User: A histidine sits among leucines and polar side chains on a helix of my target, a fungal-type protein kinase domain-containing protein from Onygenales. How does my 77-residue minibinder meet that site?

Target: MPTQGGLINTTPLAIQYDRALQDPYEDSTIGLWNRLLNAYFDNNSWIVTPQKCQETNTRPDFVIERFWANNSFIEVIIIKAKPQQQTMRQDHQTDEQVLSYTLNALHSGQQKGQRKIYALRVVGVYIMAYKVSINQPSLTPMASDYMNPKQHVVAILQIFNTIKAANVLVP

Starting binder: MTISESELLRAIFREAIASGLSSRSYREIQRRALRAYRRSGGRASMREEGDRVYFSFDADGELRLSRTRFRFDLFLL

In silico complex, binder last:
């Protein structure tokens, strides 16, 4: 059975993956995940917005919105990205920043009936996903560890499909 | 009791939802509370009295949140 062609499945993506491994700045990481996120949130109901500004100085690196049956765009995923680093799992400052951005979006969305939201932490070529709800407004991991789009394709796509299928108007 | 930054964020979020705060007011209170928390070096504590929640920040005062009326007060302790 062809499961899926893999996330890093073209020559330009393989080159961009290698750039993200080597770049000390987040630019190459942003480019990689911009392509990957747009590939998987690409139907009529989804908009991927890079650098959607909340205010000066800080902003999520991507916000993914879904057009919902109540005729509203709802922010479903908040993404914060950092370049490839030596220690990605122990960056509490970035975790708290992601939680803050995600709770801001969930708070705004509750006026539209939103009750849960997702967050993605990107570190170079690695990604972790979290669930956040009004009943548990904390980052609840959706995987046991960070995932790599060459080695953990099935796990990443299962998480993306879970998010795409989720009803964010219930907790 | 001593609280983490994540616990502070969660408590502010819950009170903002319960009180019906605007997005601007919620973000401002969050920003001020995080600043006080970080200036205290993470030495913050929480207590509840009636329908109010108090966060005390060493040397930077006290944040008071109320479920019936949302208030932000910083006092030296």
């Amino acid at each position: 059975m062809p499961t899926q062609g893999g996330l890093i499945n073209t020559t330009p993506l393989a080159i961009q993956y290698d750039r993200a491994l080597q770049d000390p700045y987040e630019d190459s990481t942003i480019g990689l995940w911009n392509r990957l996120l747009n590939a998987y949130f690409d139907n009529n109901s989804w908009i991927v917005t890079p650098q959607k500004c909340q205010e000066t100085n800080t902003r999520p690196d991507f916000v993914i919105e879904r057009f919902w049956a109540n005729n509203s765009f709802i922010e479903v995923i908040i993404i914060k990205a950092k370049p490839q680093q030596q220690t990605m799992r122990q960056d509490h400052q970035t975790d708290e920043q992601v939680l803050s951005y995600t709770l801001n979006a969930l708070h705004s969305g509750q006026q539209k009936g939103q009750r849960k939201i997702y967050a993605l932490r990107v570190v170079g070529v690695y990604i972790m996903a979290y669930k956040v709800s009004i009943n548990q407004p904390s980052l609840t991991p959706m995987a046991s560890d960070y995932m790599n789009p060459k080695q953990h394709v099935v796990a990443i796509l299962q998480i993306f499909n879970t998010i795409k299928a989720a009803n964010v108007l219930v907790p | 009791m001593t609280i983490s930054e994540s616990e502070l964020l969660r408590a502010i979020f819950r009170e903002a939802i319960a009180s019906g705060l605007s997005s601007r007011s919620y973000r401002e209170i969050q920003r001020r509370a995080l600043r006080a928390y970080r200036r205290s070096g993470g030495r913050a504590s929480m207590r509840e009295e009636g329908d109010r929640v108090y966060f005390s920040f060493d040397a930077d005062g006290e944040l008071r949140l109320s479920r019936t009326r949302f208030r932000f007060d910083l006092f030296l302790l």

Expert: Every structure and outcome here is computed, not measured. On the binder's first helix, Phe13 lies against that histidine, His107, and the target's Leu103, Leu106, Ile134 and Pro137. Binder Leu9 and Ile17 flank it. From the second helix, Tyr26 also meets the histidine, while Ser23 hydrogen-bonds to target Ser108, and Gln30 to target Ser100 and Asn104. Each variant is built on and compared with the working design, the best so far.

User: What do L9I, I17Q and Y26V do to affinity?

Expert: They sharply lower predicted affinity, so the start remains the working design. Binder Leu9 originally covers target Leu99 and Ser100, while Ile17 and Tyr26 both touch target His107. The variant has no reliable placement, leaving its contacts unknown. Lost nonpolar packing is a plausible cause, but no single swap can be blamed.

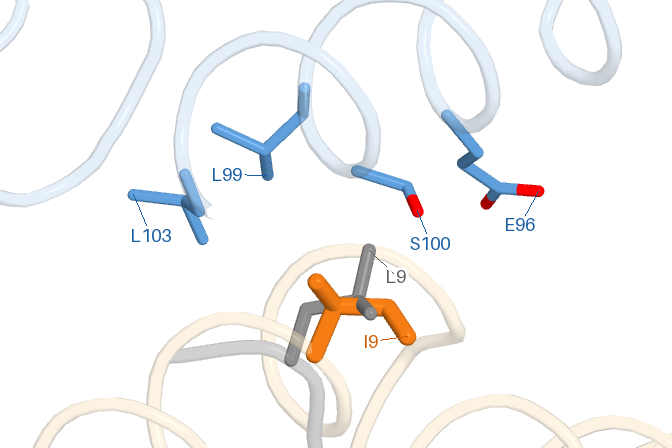
L9I is overlaid on the earlier pose near target Leu99 and Ser100, with the old side chain gray, the new orange and target residues blue. Throughout, dashed lines are the polar contacts of just the one model drawn; the text goes by what most predictions agree on, which may be fewer bonds.

User: Do R10A and L21V raise binding?

Expert: They do, in the prediction, and both enter the working design. Binder Ala10 keeps the arginine's contact with target Pro137 but leaves Ser138. In the binder's loop, Val21 retains leucine's backbone hydrogen bond to target His107. The contacts don't explain the gain, though alanine may steady the helix.

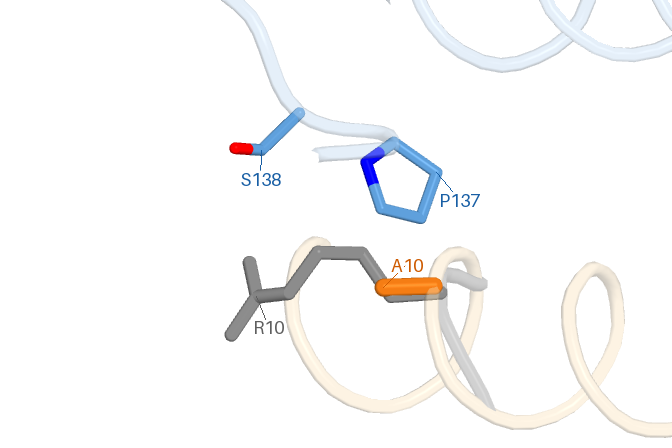
R10A is shown beside target Pro137 and Ser138.

User: What's the effect of R27D with Q30Y?

Expert: Negative, with a large predicted loss, so neither stays. On the binder's second helix, Arg27 reaches target Asn104 and Ser108, whereas Asp27 touches target Thr56. Binder Tyr30 still hydrogen-bonds to target Ser100 but loses glutamine's bond to Asn104. Both positions thus let go of that asparagine, which may account for the drop.

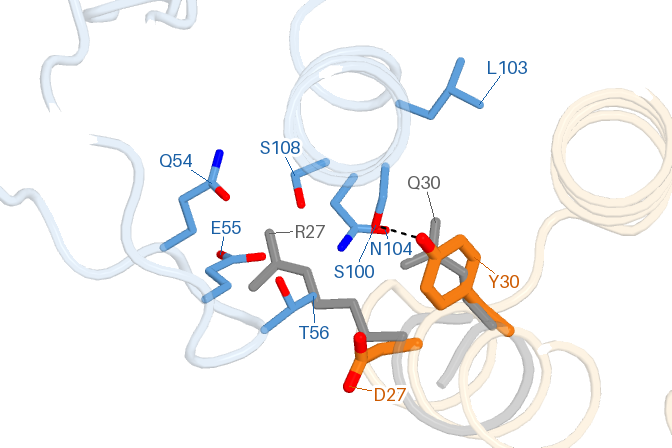
Q30Y and R27D appear with target Thr56, Ser100, Asn104 and Ser108.

User: Does the variant with A16S, R27K and L34I gain or lose affinity?

Expert: It gains predicted affinity, and all three swaps carry forward. Binder Ala16 only grazes target His107, but serine's hydroxyl hydrogen-bonds to it. Binder Lys27 stays against target Asn104 without arginine's bond to Ser108, and binder position 34 remains peripheral. The new bond may help, though it isn't isolated, and binder Val21 and Gln30 give up hydrogen bonds elsewhere.

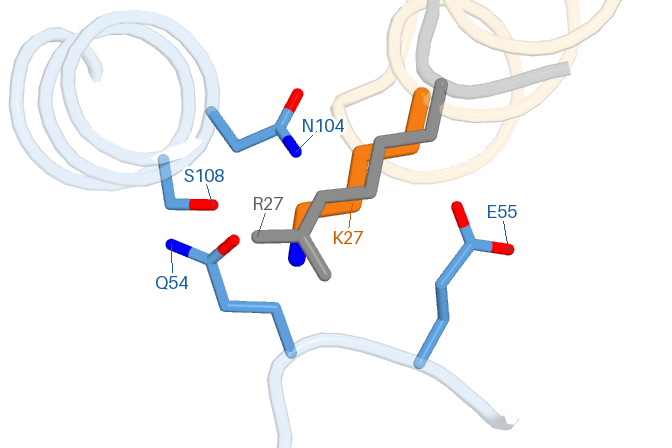
R27K is shown near target Glu55, Asn104 and Ser108.

User: How's binding affected by S6D, Y26F and K27N?

Expert: Very negatively, as modelled, and the variant is dropped. Binder Asp6 puts a charge against the target's nonpolar Leu99, probably a poor match. Binder Phe26 loses tyrosine's contact with target Asn104. Binder Asn27 adds hydrogen bonds to target Asn104 and the Thr56 backbone, so new bonds alone don't ensure improvement.

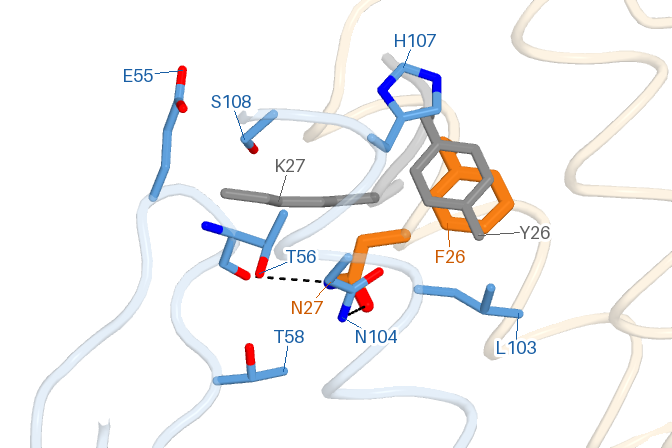
K27N and Y26F appear with target Thr56, Leu103, Asn104 and His107.

User: What do E5M and S23P do to affinity?

Expert: Nothing meaningful; predicted affinity holds steady and the working design stands. Binder Met5 removes a negative charge beside target Glu96. Early in the second helix, Pro23 touches target Ser108 and Gln111 but cannot make serine's hydrogen bond, and binder Ser16 loses its bond to target His107. Gains and losses may cancel, or all may be small.

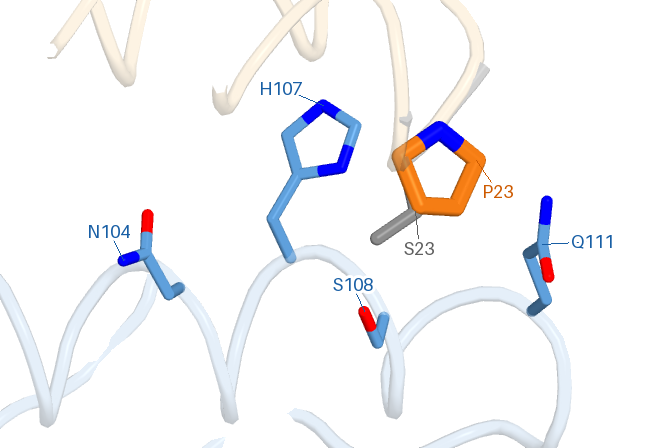
S23P is shown beside target Ser108 and Gln111.

User: Does combining E5M and S23P with I12L raise binding?

Expert: It doesn't; computed binding is flat, and nothing is kept. Binder position 12 makes no lasting target contact with either side chain. Binder Pro23 now also touches target His107, which regains its backbone bond with binder Val21 but again loses the one with Ser16.

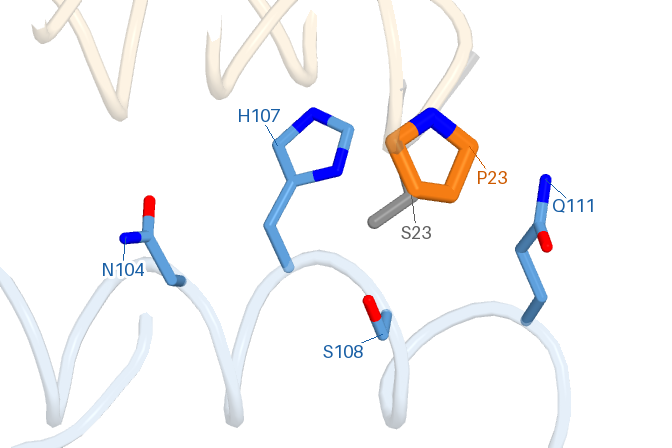
S23P appears with target His107, Ser108 and Gln111.

User: Briefly, what's the effect of E5M, A10K and R31I?

Expert: Neutral for predicted binding, so these are set aside. Binder Lys10 touches target Pro137 just as alanine does. Binder Ile31 rests on target Thr58, where arginine only brushes Glu55. That extra packing at the rim brings no evident benefit in this combination.

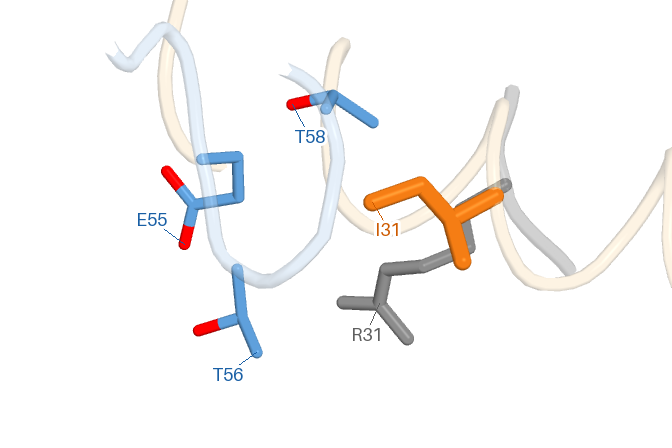
R31I is shown near target Glu55, Thr56 and Thr58.

User: Does the R14T and Y26F variant gain or lose affinity?

Expert: Neither; expected affinity is conserved, and the working design is unchanged. The binder's shorter Thr14 largely withdraws from target Pro137, while Phe26 keeps tyrosine's contacts with target Leu103, Asn104 and His107. This suggests that the ring matters more than its hydroxyl, and that the earlier loss involving Y26F depends on its companion swaps.

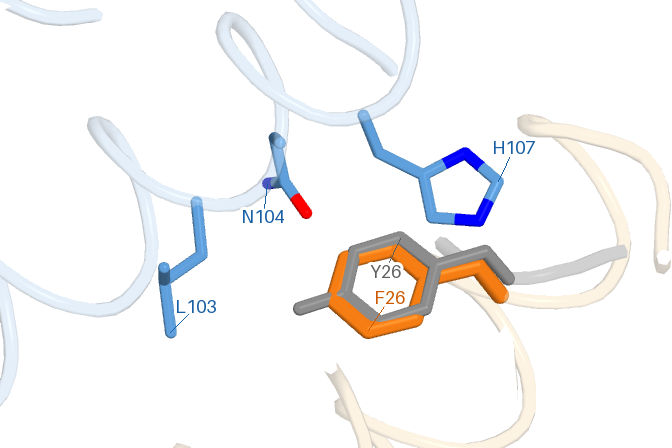
Y26F appears against target Leu103, Asn104 and His107.

User: How's binding affected by R14W and S23G?

Expert: Negatively, by a wide predicted margin, so both are discarded. Binder Trp14 leaves target Pro137 and scarcely reaches Ile134. Binder Gly23 loses serine's packing and hydrogen bond with target Ser108. Since the proline variants tolerate losing that bond, likelier causes are lost packing, glycine loosening the helix, or tryptophan's bulk.

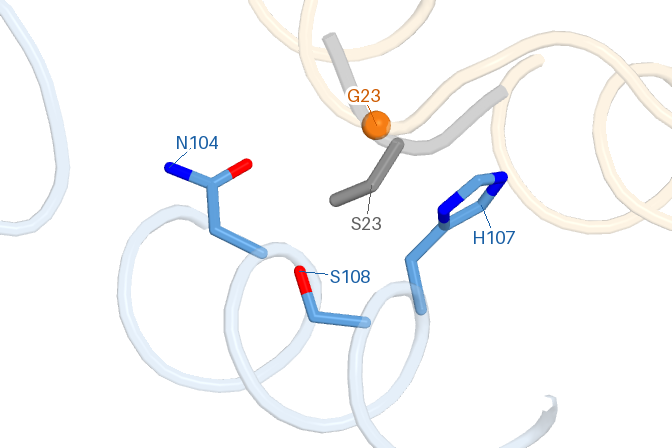
S23G is shown with target Asn104, His107 and Ser108.

User: What do F13A, I17V and R38F do to affinity?

Expert: They lower predicted affinity greatly, and none is adopted. No dependable complex emerges. In the working design, Phe13 spans the target's nonpolar patch, Ile17 meets target His107 and Gln110, and Arg38 has no stable partner on the target. Shrinking the first two probably hollows out the interface.

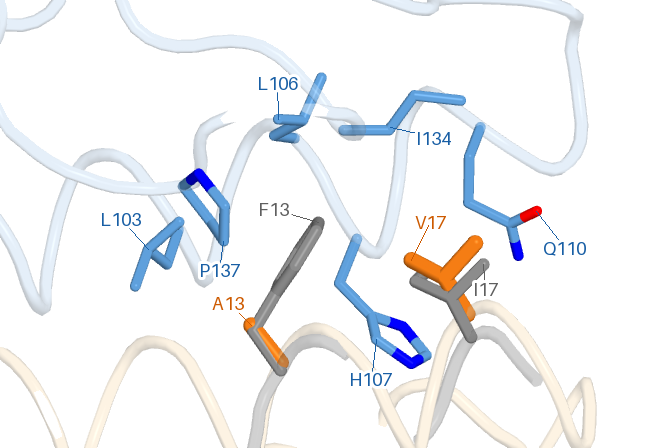
F13A and I17V are overlaid on the earlier pose near target Leu103, Leu106, His107, Gln110, Ile134 and Pro137.

User: Do V21T, Y26A and Q30K raise binding?

Expert: They don't; modelled binding falls steeply, so the working design stays. Binder Thr21 makes a backbone bond to target His107, and Lys30 still bonds to target Ser100 and Asn104. But binder Ala26 gives up nearly all the ring's packing, and Ser16 loses its hydrogen bond. The missing ring is a reasonable suspect, consistent with the variant containing Y26V.

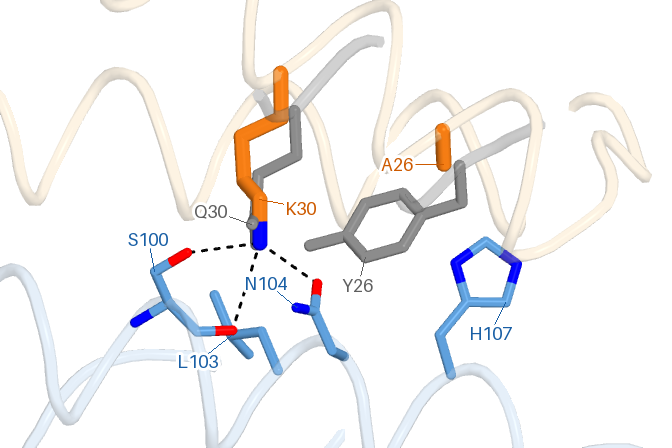
Q30K and Y26A appear with target Ser100, Leu103, Asn104 and His107.

User: What's the effect of E5M with I29A?

Expert: Neutral, as predicted, and neither swap is kept. Binder position 29 has no persistent contact with the target before or after. Binder Met5 lies against target Glu96 without glutamate's like charge, so relieving that repulsion seems to matter little.

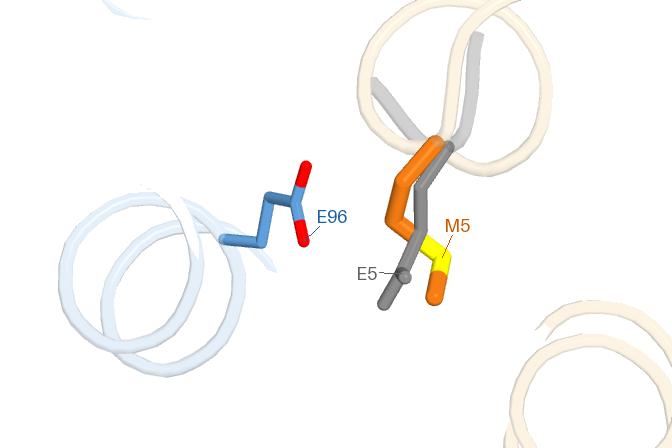
E5M is shown beside target Glu96.

User: Does the variant with S16N, Q30N and R31N gain or lose affinity?

Expert: It loses a great deal of predicted affinity and is left behind. Binder Asn16 lacks serine's bond to target His107, and binder Ile17 also slips off that histidine. Binder Asn30, a carbon shorter than glutamine, holds target Asn104 but no longer reaches Ser100. Binder position 31 stays marginal, so a poorer fit at 16 or 30 is the likelier problem.

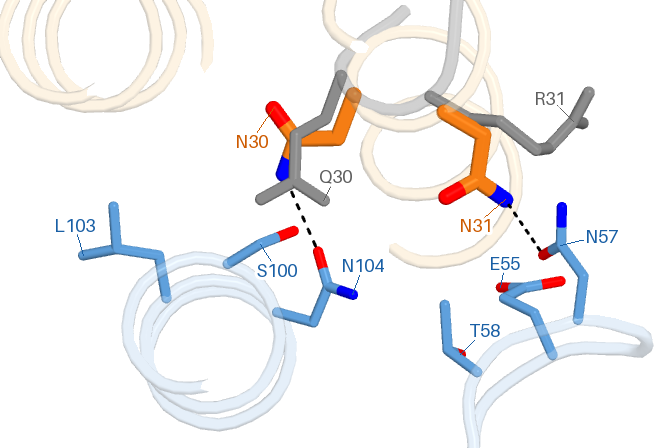
Q30N and R31N appear with target Glu55, Ser100 and Asn104.

User: How's binding affected by E5S and A10V?

Expert: It isn't, really, in the prediction, so the working design stands. Binder Ser5 replaces the like-charge pairing at target Glu96 with a hydrogen bond, and binder Val10 reaches target Ser138 as well as Pro137. Binder Arg14, Lys27 and Gln30 also gain hydrogen bonds. The contacts don't explain the lack of benefit, though exposed bonds may merely replace bonds to water.

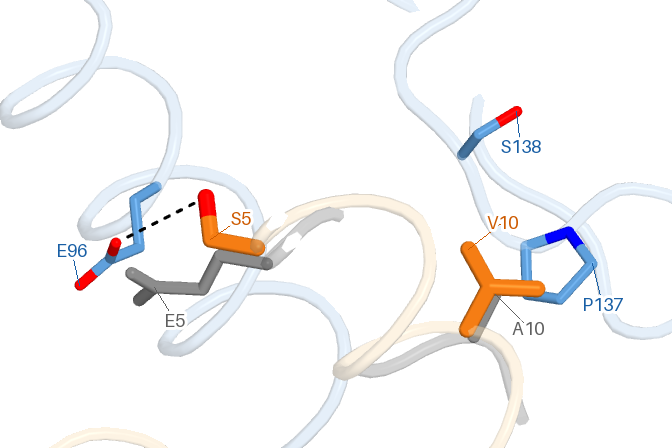
E5S and A10V are shown with target Glu96, Pro137 and Ser138.

User: What do E5N, F13L and R31Y do to affinity?

Expert: They lower computed affinity substantially, and none carries forward. The variant's position on the target is too uncertain to read contacts from. Binder positions 5 and 31 tolerate some other swaps, whereas both variants lacking Phe13 lose a reliable placement. Leucine may be too small to replace the ring across the target's nonpolar patch, though that swap isn't isolated.

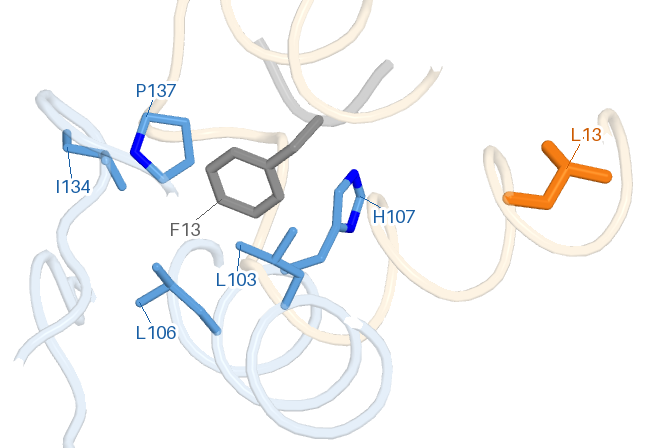
F13L is overlaid on the earlier pose near target Leu103, Leu106, His107, Ile134 and Pro137.

User: Which design is best overall?

Expert: The one carrying R10A, A16S, L21V, R27K and L34I, which is predicted to bind far better than the start and has a confidently modelled interface.

Final binder: MTISESELLAAIFRESIASGVSSRSYKEIQRRAIRAYRRSGGRASMREEGDRVYFSFDADGELRLSRTRFRFDLFLL

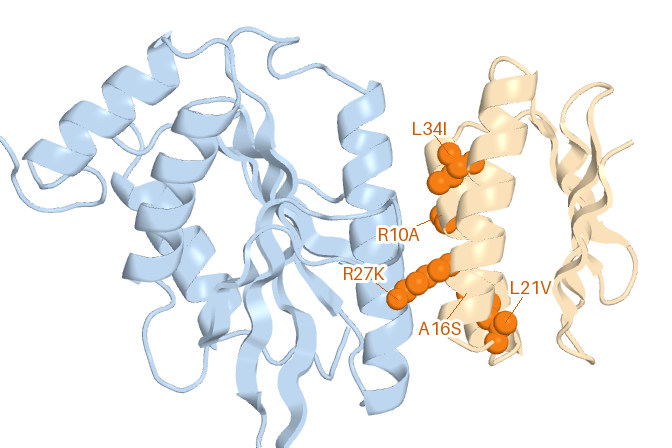
The whole final complex shows the target in pale blue and the binder in pale orange, with side chains that differ from the start as orange spheres.

User: What does this target want from a binder?

Expert: The predictions favor two aromatic rings around target His107. Binder Phe13 also covers target Leu103, Leu106, Ile134 and Pro137, while tyrosine or phenylalanine at binder position 26 also meets target Leu103 and Asn104. The binder's nonpolar Leu9 and Ile17 extend that core.

Around it, they favor polar side chains of suitable reach: a small hydroxyl at binder position 16 for target His107, glutamine at 30 to bridge target Ser100 and Asn104, and lysine at 27 alongside that asparagine. Binder position 23 accepts serine or proline against target Ser108, and positions 5 and 10 tolerate several kinds of side chain.

The predictions disfavor variants that remove either ring, shrink Ile17 or make it polar, or replace Gln30. Aspartate at binder position 6, aspartate or asparagine at 27, tryptophan at 14 and glycine at 23 also accompany large modelled losses. Because every variant combines swaps, these preferences for individual positions remain inferences.